The site on this bacterial PIN domain-containing protein poses a mixed chemical problem. Leucine, phenylalanine and proline side chains lie among charged and polar groups on neighbouring helices and loops, so a binder has to cover nonpolar surface without stranding the charges beside it.

Target sequence: MTKWVIDCSFAAALFLPDKASSRVNRFFSEHSDSRTLHVPMLWWYEMTNVLCVAERKKMLKEVDVQRITGLLSRFPLETDEAWGFPYIRRLYEVARTYGLSSYDAAYLELAIRIDAQLATLDKELIAAASACGVATHR

Starting design, a 67-residue minibinder: DDEEKEEFIEKFKENNKGLIKLLVKAAIKESGGNMSEEEVEAEEEELEDEMEYFGELQWDWLEKEKQ

Co-folded model of the target and the binder:
Amino acid sequence: MTKWVIDCSFAAALFLPDKASSRVNRFFSEHSDSRTLHVPMLWWYEMTNVLCVAERKKMLKEVDVQRITGLLSRFPLETDEAWGFPYIRRLYEVARTYGLSSYDAAYLELAIRIDAQLATLDKELIAAASACGVATHR
Amino acid sequence: DDEEKEEFIEKFKENNKGLIKLLVKAAIKESGGNMSEEEVEAEEEELEDEMEYFGELQWDWLEKEKQ
Repeated sequence: MTKWVIDCSFAAALFLPDKASSRVNRFFSEHSDSRTLHVPMLWWYEMTNVLCVAERKKMLKEVDVQRITGLLSRFPLETDEAWGFPYIRRLYEVARTYGLSSYDAAYLELAIRIDAQLATLDKELIAAASACGVATHR
Repeated sequence: DDEEKEEFIEKFKENNKGLIKLLVKAAIKESGGNMSEEEVEAEEEELEDEMEYFGELQWDWLEKEKQ
């Protein structure tokens, strides 16, 4: 069982046009039996924002958002439950060590802690993952 | 243009067959393994319809961007 942490923009490329959509589709087309999908609590806030922004820009209608959230509810996502002051300490340490925003650090910190690989389109996050030995999807 | 749209949607559905398998498996697991072959086939068909919907949505967005 390979654990994967999925960042928000990576998942969003399934529904919204993105130059990396084919790479994202390839990730999900690989054999699903060998994978578990993990997200930090932040992911839910970020995905909500992605949908709201897309609706505001008229890329999506309200019914489209309902269809996307309905489909997302079927995804076998395991939401990380880290919170509190020990979590702030770990986030700060990761963010400072690898020169990341705290939002990006949330994904890398989770991947390190659960011994997972990281699915992301963000070049800074990919570089940080490489520096600490976390594999990414290419 | 109608041929291009159909080709786009068929490619989108093909590209997402792996996702459909993942989601069907998740549904079976959530059911506790209590899905009949008929229920599995119905779930697959529903998800294929969803992929067609999202393929059309992406096509419509790309057409608007050209205008």

All structures and binding effects described here are computed rather than measured, and they may be mistaken.

The binder presents two helices to the target. On helix 1, L19, L22, L23 and A26 cover a patch that includes target L14, F28, F75 and P76. On helix 2, M51 and F54 lie against target L71, W61 reaches target P17 and M59, and E43, E46 and E50 form salt bridges with target R74 or R67. Substitutions always refer to the binder. Each variant is built on the running best, initially the starting design, and is compared with it.

L22M, in helix 1, gives a better predicted binder. Leucine touches target S32 and P76, while methionine keeps both and also reaches target F28 and L37. Its longer, unbranched side chain probably fits further into this largely nonpolar recess. The variant becomes the running best.

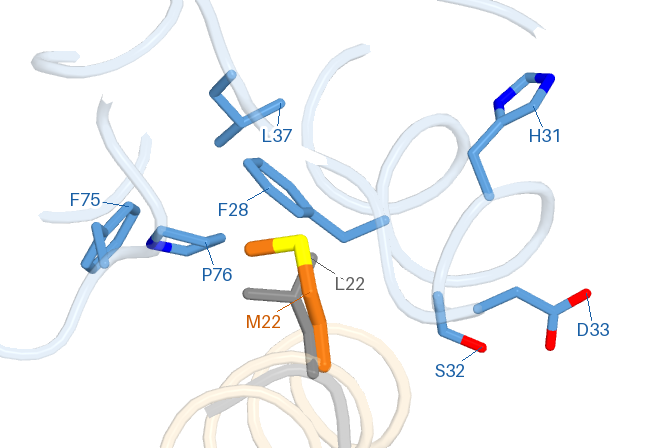
L22M is shown near target F28, S32, L37 and P76, with the old side chain in gray, the new one in orange and target residues in blue. Here and below, any dashes link polar atoms that lie close in one sampled model; the text goes by what most predictions agree on, which may be fewer bonds.

With F12Y and G18N in helix 1 and E46W and E50R in helix 2, predicted binding is greatly reduced. W46 lies across target G70, L71 and R74 but gives up the salt bridge to R74. R50 replaces the salt bridge to target R67 with a close approach of like charges. Positions 12 and 18 are marginal to the interface before and after. Poorer charge pairing is the likely cost, although the four changes are not separated.

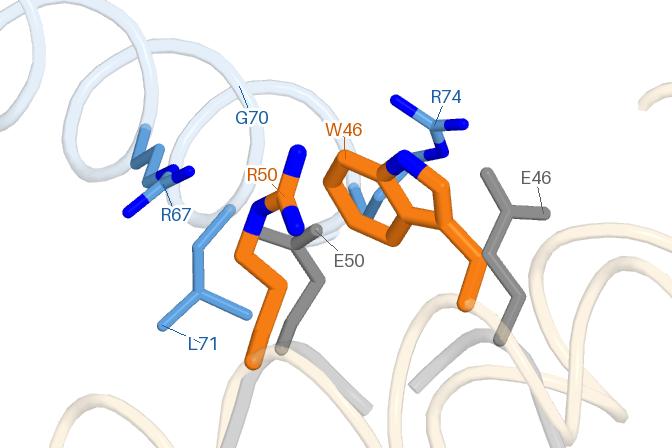
E46W and E50R are shown with target R67, G70, L71 and R74.

K21D leaves predicted binding essentially unchanged. The helix 1 lysine rests against target S32, which aspartate only grazes, so this contact appears to contribute little. The running best keeps K21.

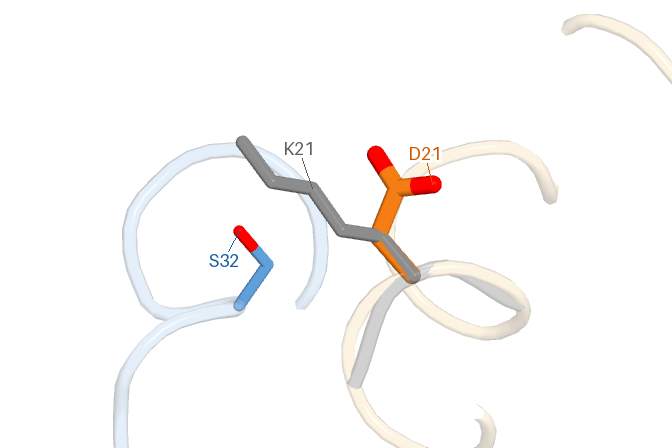
K21D is shown beside target S32.

The modelled interaction gets weaker with M51F, in helix 2. Both side chains contact target L71, and the ring finds no new partner. The contacts do not explain the loss, though a rigid aromatic group may fit less easily than methionine.

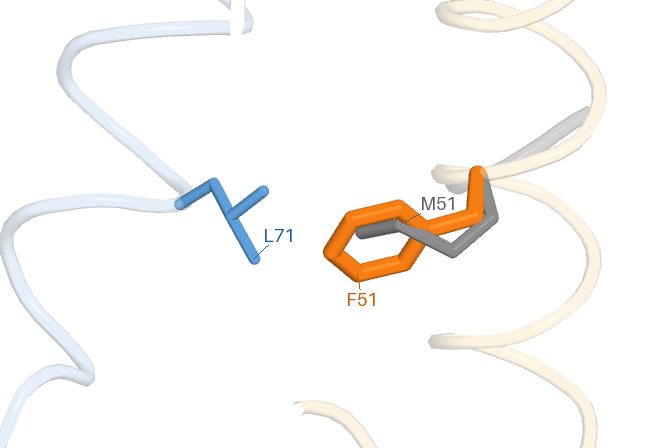
M51F is shown beside target L71.

Together, F8Y, K21P, M22F and K25E in helix 1 make no appreciable difference to predicted affinity. F22 keeps the contacts of methionine and adds target R35 and F75. Meanwhile, P21 leaves target S32, E25 loses the salt bridge to target D33, and position 8 remains away from the interface. The recess at position 22 seems to accept a ring, but gains and losses may cancel. None of these substitutions is retained.

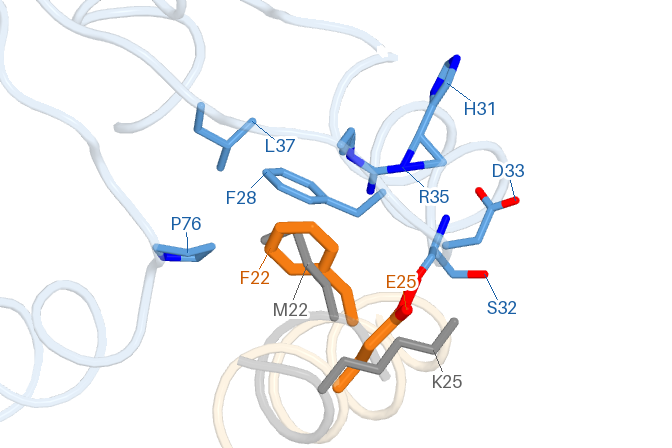
M22F and K25E are shown with target F28, S32, D33, R35, L37 and P76.

For N16R and E30R in helix 1 with E65M in helix 2, predicted affinity is higher. N16 only brushes the target, whereas R16 lies against target L14 and hydrogen bonds to its backbone and to target N25. R30 reaches the backbone of target R74, where glutamate had no lasting contact. Position 65 stays clear of the target. The arginines, being long hydrogen-bond donors, plausibly supply the gain, though neither is tested alone. All three substitutions enter the running best.

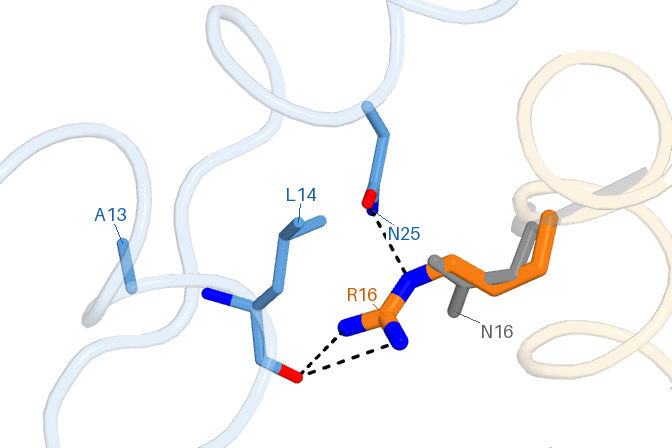
N16R is shown with target A13, L14 and N25.

The combination of R16L and A26L in helix 1 with L47M and F54W in helix 2 is a much poorer predicted binder. L16 cannot make the hydrogen bonds of arginine. W54 keeps target F15 and L71 and gains L14, but loses R67 and I68, and the binder shifts on the target. L26 and M47 still touch target P76 and R74, respectively. Added bulk may force the shift, with the lost hydrogen bonds compounding the cost.

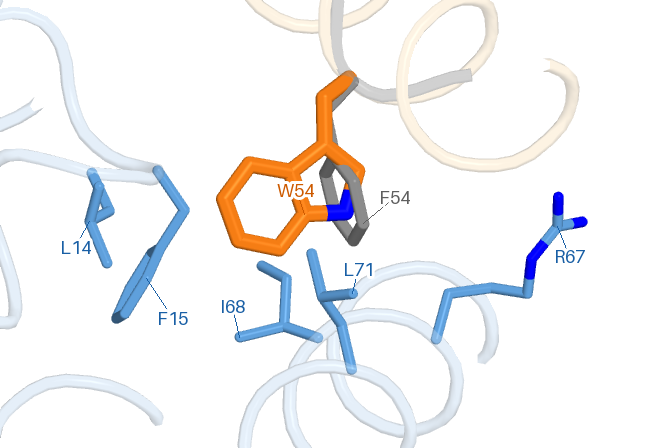
F54W is shown among target L14, F15, R67, I68 and L71.

N15D, in helix 1, lowers predicted affinity. Aspartate sits against target N25 just as asparagine does, while binder R16 loses its nonpolar contact with target L14 and binder K21 draws away from target S32. These small changes offer no clear explanation, and the running best stands.

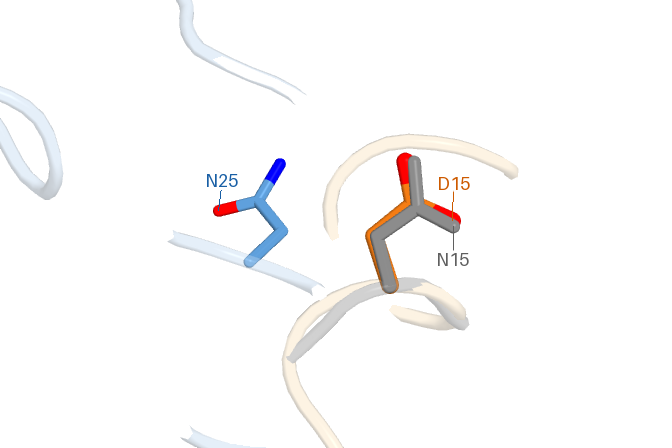
N15D is shown beside target N25.

When N15D is combined with K25Q and K29D in helix 1 and F54L in helix 2, predicted binding is improved. D29 forms a salt bridge with target R35, which lysine of like charge only skimmed. Q25 trades the salt bridge to target D33 for contact with R35, and D15 remains against target N25. L54 keeps target F15 and I68 but releases R67 and L71, while binder E50 settles against those two, suggesting that the smaller residue lets helix 2 seat differently. Since N15D alone is unfavorable, the gain probably comes from among the other three. All four are carried into the running best.

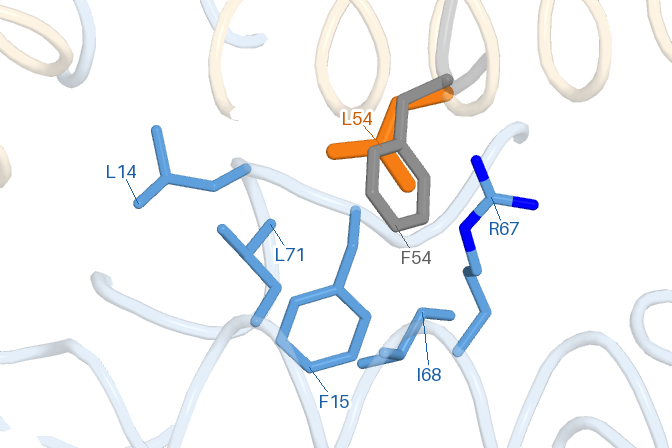
F54L is shown among target L14, F15, R67, I68 and L71.

L23E in helix 1, with M51W and W61F in helix 2, yields a poorer predicted binder. E23 puts a charge against target F75 in place of a nonpolar side chain. W51 extends beyond target L71 to L14, F15 and F75, while F61 keeps target P17 and M59 but loses D18. Binder R30 also loses its backbone hydrogen bond. The broader reach of W51 brings no net benefit, perhaps because it crowds the interface or because burying E23 is costly.

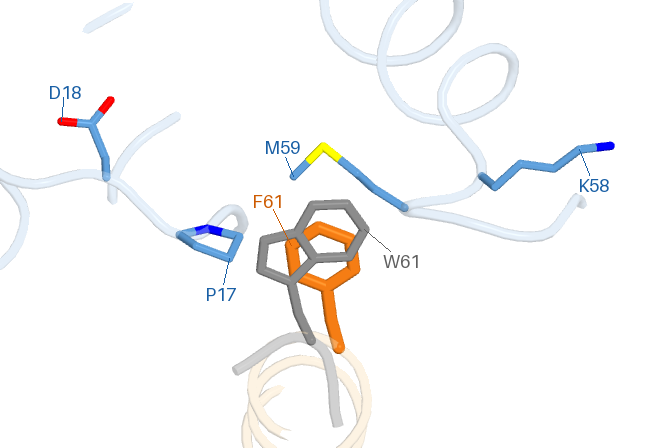
W61F is shown with target P17, D18, K58 and M59.

Predicted binding is reduced by A26L alone. This helix 1 position contacts target P76 with either side chain, but with leucine, binder M22 loses target L37 and binder R16 loosens from target L14 and N25. The space beside P76 may be too tight for leucine without moving the helix.

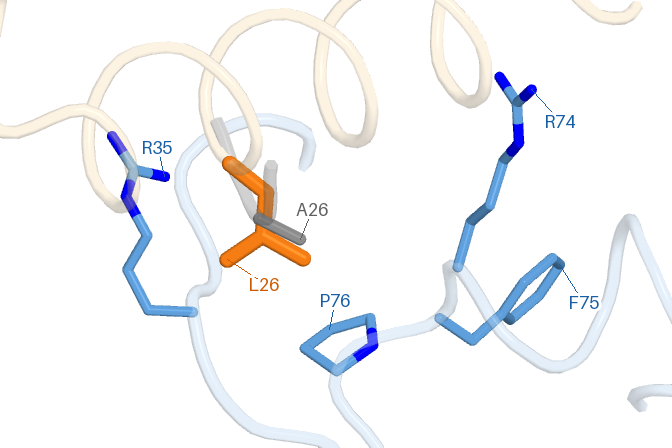
A26L is shown with target R35, R74, F75 and P76.

With D29T in helix 1 and E43K and Y53F in helix 2, the modelled interaction is about as strong as before. The salt bridges to target R35 and R74 from positions 29 and 43 disappear. F53 loses the hydrogen bond to target D64 but still lies against D64 and R67, and adds I68. Binder R30 gains hydrogen bonds to the backbone of target S73 and F75. The lost polar contacts are therefore either dispensable or compensated, and the running best is unchanged.

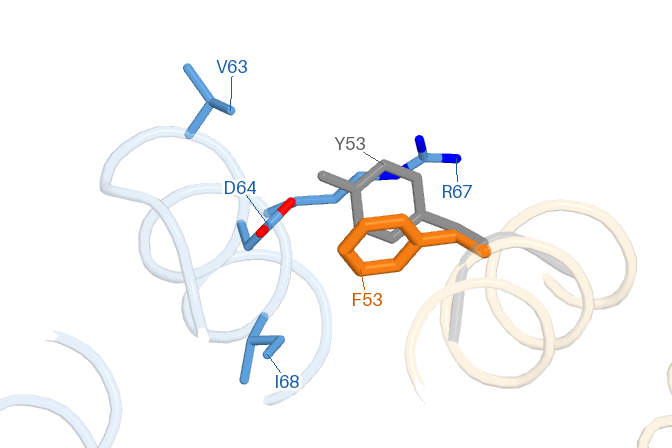
Y53F is shown with target V63, D64, R67 and I68.

Predicted affinity is far lower for D29E in helix 1 with M51Y and L54A in helix 2. E29 preserves the salt bridge to target R35, and Y51 adds target F15 to its contact with L71. A54, however, no longer reaches target F15 or I68, and binder R16 loses its hold on target L14 and N25. A gap at position 54 and another ring at position 51 are both plausible causes.

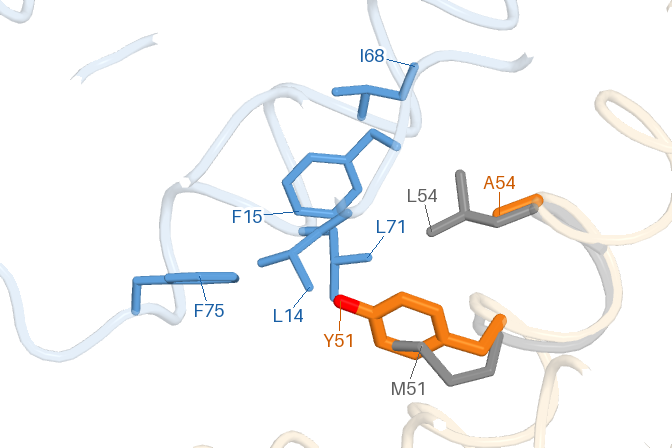
M51Y and L54A are shown with target L14, F15, I68, L71 and F75.

E46Q, E50L, L54Y and L57R, all in helix 2, weaken the modelled interaction. Q46 keeps a hydrogen bond to target R74 without the charge pairing, L50 loses the salt bridge to target R67, and R57 leaves target D64. Y54 adds target L71 to its contacts with F15 and I68. Removing acids and adding a base opposite the target's arginines probably outweighs any benefit from that addition.

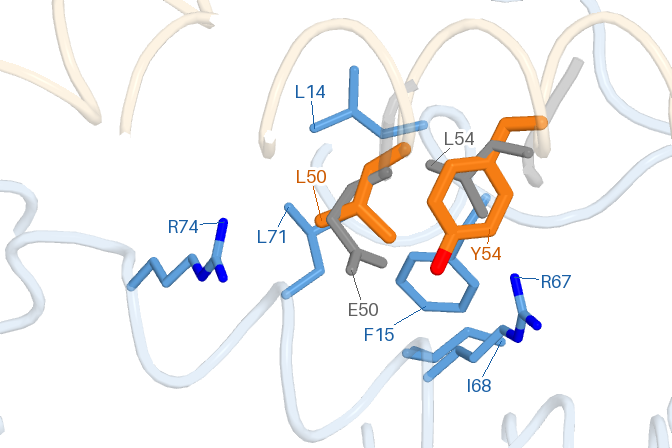
L54Y and E50L are shown with target L14, F15, R67, I68, L71 and R74.

After M51I, in helix 2, predicted binding is effectively the same. Isoleucine makes only glancing contact with target L71, so close packing here seems unnecessary. Binder R16 also loses its contacts with target L14 and N25, which cautions against attributing other variants' losses to R16 alone. The running best keeps M51.

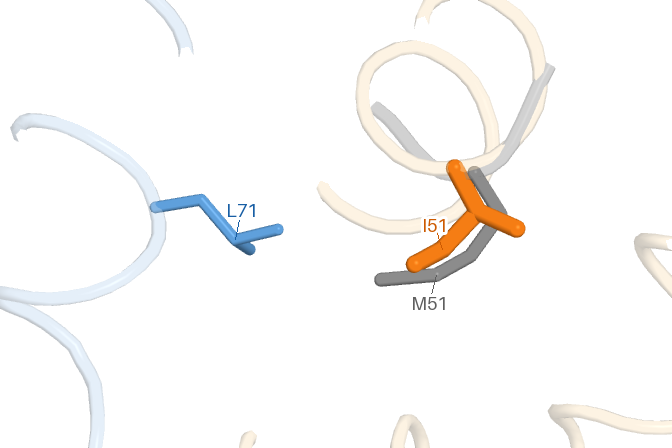
M51I is shown beside target L71.

Q25P in helix 1, with E50K and L54P in helix 2, makes the modelled interaction much weaker. K50 loses the salt bridge to target R67 and brings a positive charge close to target R74. P25 still touches target R35, and P54 exchanges target I68 for L71, but proline lacks the backbone NH that a helix needs for hydrogen bonding. Repulsion and helix distortion could both contribute.

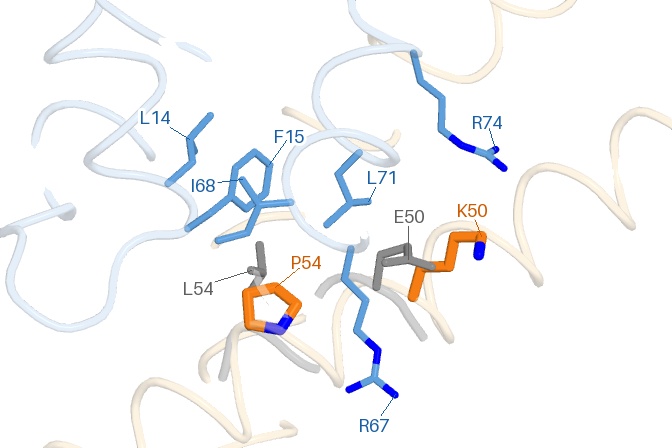
L54P and E50K are shown with target L14, F15, R67, I68, L71 and R74.

The variant carrying L23N, Q25S and D29K in helix 1 and Y53Q in helix 2 is a far poorer predicted binder. N23 touches target R74 and F75, but sets a polar amide against the F75 ring. S25 and K29 both lose target R35, and Q53 keeps target R67 while losing D64. Because the D29 salt bridge and Y53 hydrogen bond can be lost without net cost, reduced nonpolar coverage at positions 23 and 53 is a likelier explanation, possibly aggravated by the charge reversal.

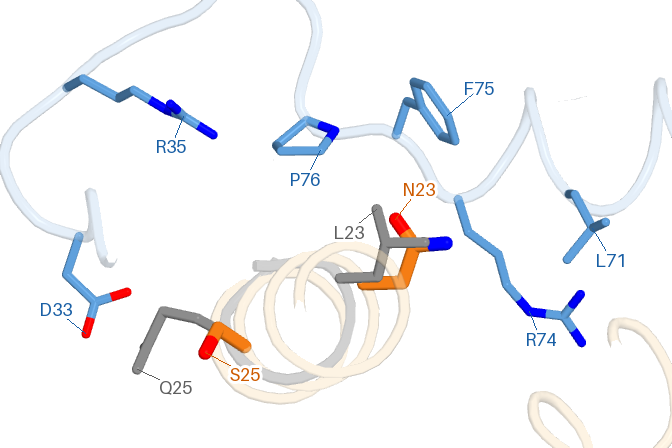
L23N and Q25S are shown with target D33, R35, L71, R74, F75 and P76.

K21A in helix 1, with E46S, D49A and W61N in helix 2, leaves predicted affinity about level. A21 gives up a salt bridge to target D33, S46 replaces its salt bridge to target R74 with a hydrogen bond, and position 49 stays at the fringe of target R67. N61 loses target D18 but keeps P17 and M59, and hydrogen bonds to the M59 backbone. These positions appear to tolerate smaller residues, although the running best is not displaced.

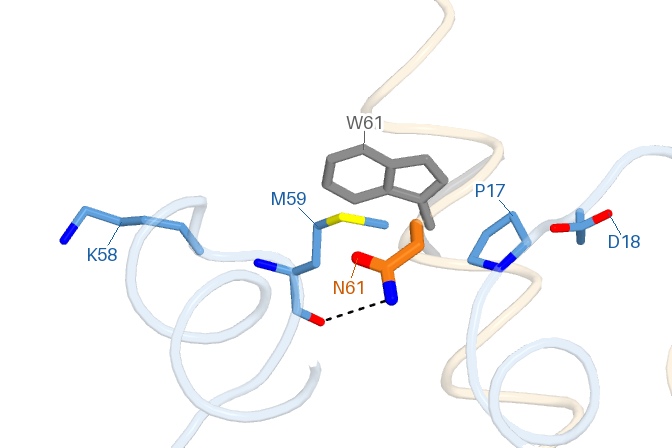
W61N is shown with target P17, D18, K58 and M59.

With A26R and R30K in helix 1 and E43R and Q58N in helix 2, predicted binding is reduced. R26 places a large side chain against target P76, K30 loses the backbone hydrogen bond to target R74, and R43 turns a salt bridge with R74 into a like-charge approach. N58 still touches target P17 but hydrogen bonds to the backbone of target F15 instead of P17 and K19. Crowding at position 26 would agree with the A26L result, though the individual effects are unresolved.

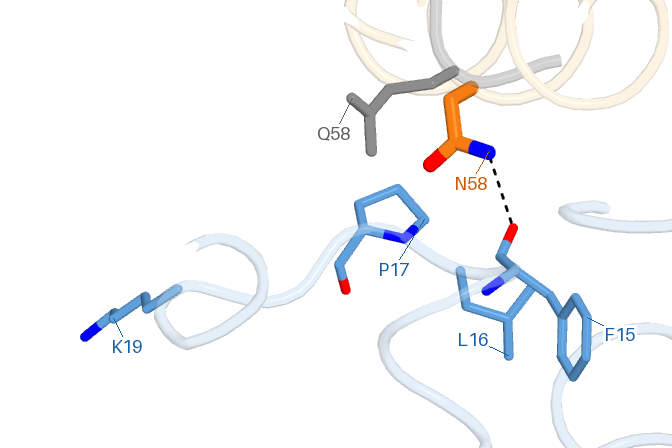
Q58N is shown with target F15, L16, P17 and K19.

The best design overall carries N15D, N16R, L22M, K25Q, K29D, E30R, F54L and E65M. It is a far better predicted binder than the starting design, and its interface is modelled with confidence.

Final design: DDEEKEEFIEKFKEDRKGLIKMLVQAAIDRSGGNMSEEEVEAEEEELEDEMEYLGELQWDWLEKMKQ

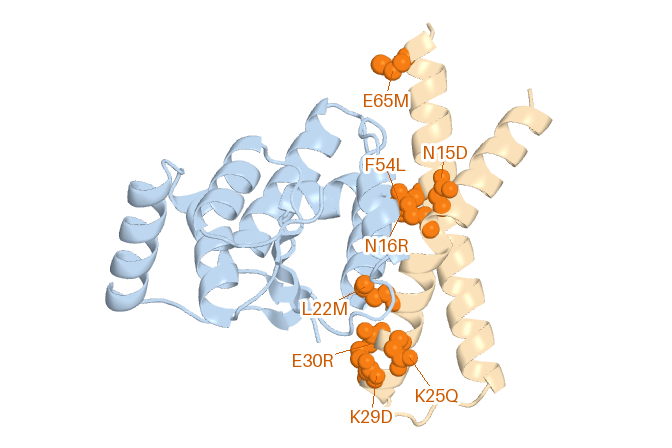
The final complex is shown with the target in pale blue, the binder in pale orange and the side chains that differ from the start as orange spheres.

The predictions favor a nonpolar core with carefully sized side chains. On helix 1, this means methionine at position 22 to reach target F28 and L37, leucines at 19 and 23 against target F75, and a small residue at 26 beside target P76. On helix 2, they favor leucine at 54 against target F15 and I68, methionine or isoleucine at 51, and an aromatic ring at 53 over target D64 and R67. Around this core, they favor an acid at 50 facing target R67 and arginines at 16 and 30 within reach of the target backbone. Aspartate at 29 complements target R35 but appears replaceable, as do the residues at 21, 43, 46 and 61.

The predictions disfavor bulk at position 26 and aromatic rings at 51. They also weigh against polar residues at 23, a positive charge at 50, and alanine, proline or tryptophan at 54, although these choices are seen only in combination with other substitutions. Across the site, fit and charge complementarity appear to matter more to predicted binding than how many target residues a side chain touches.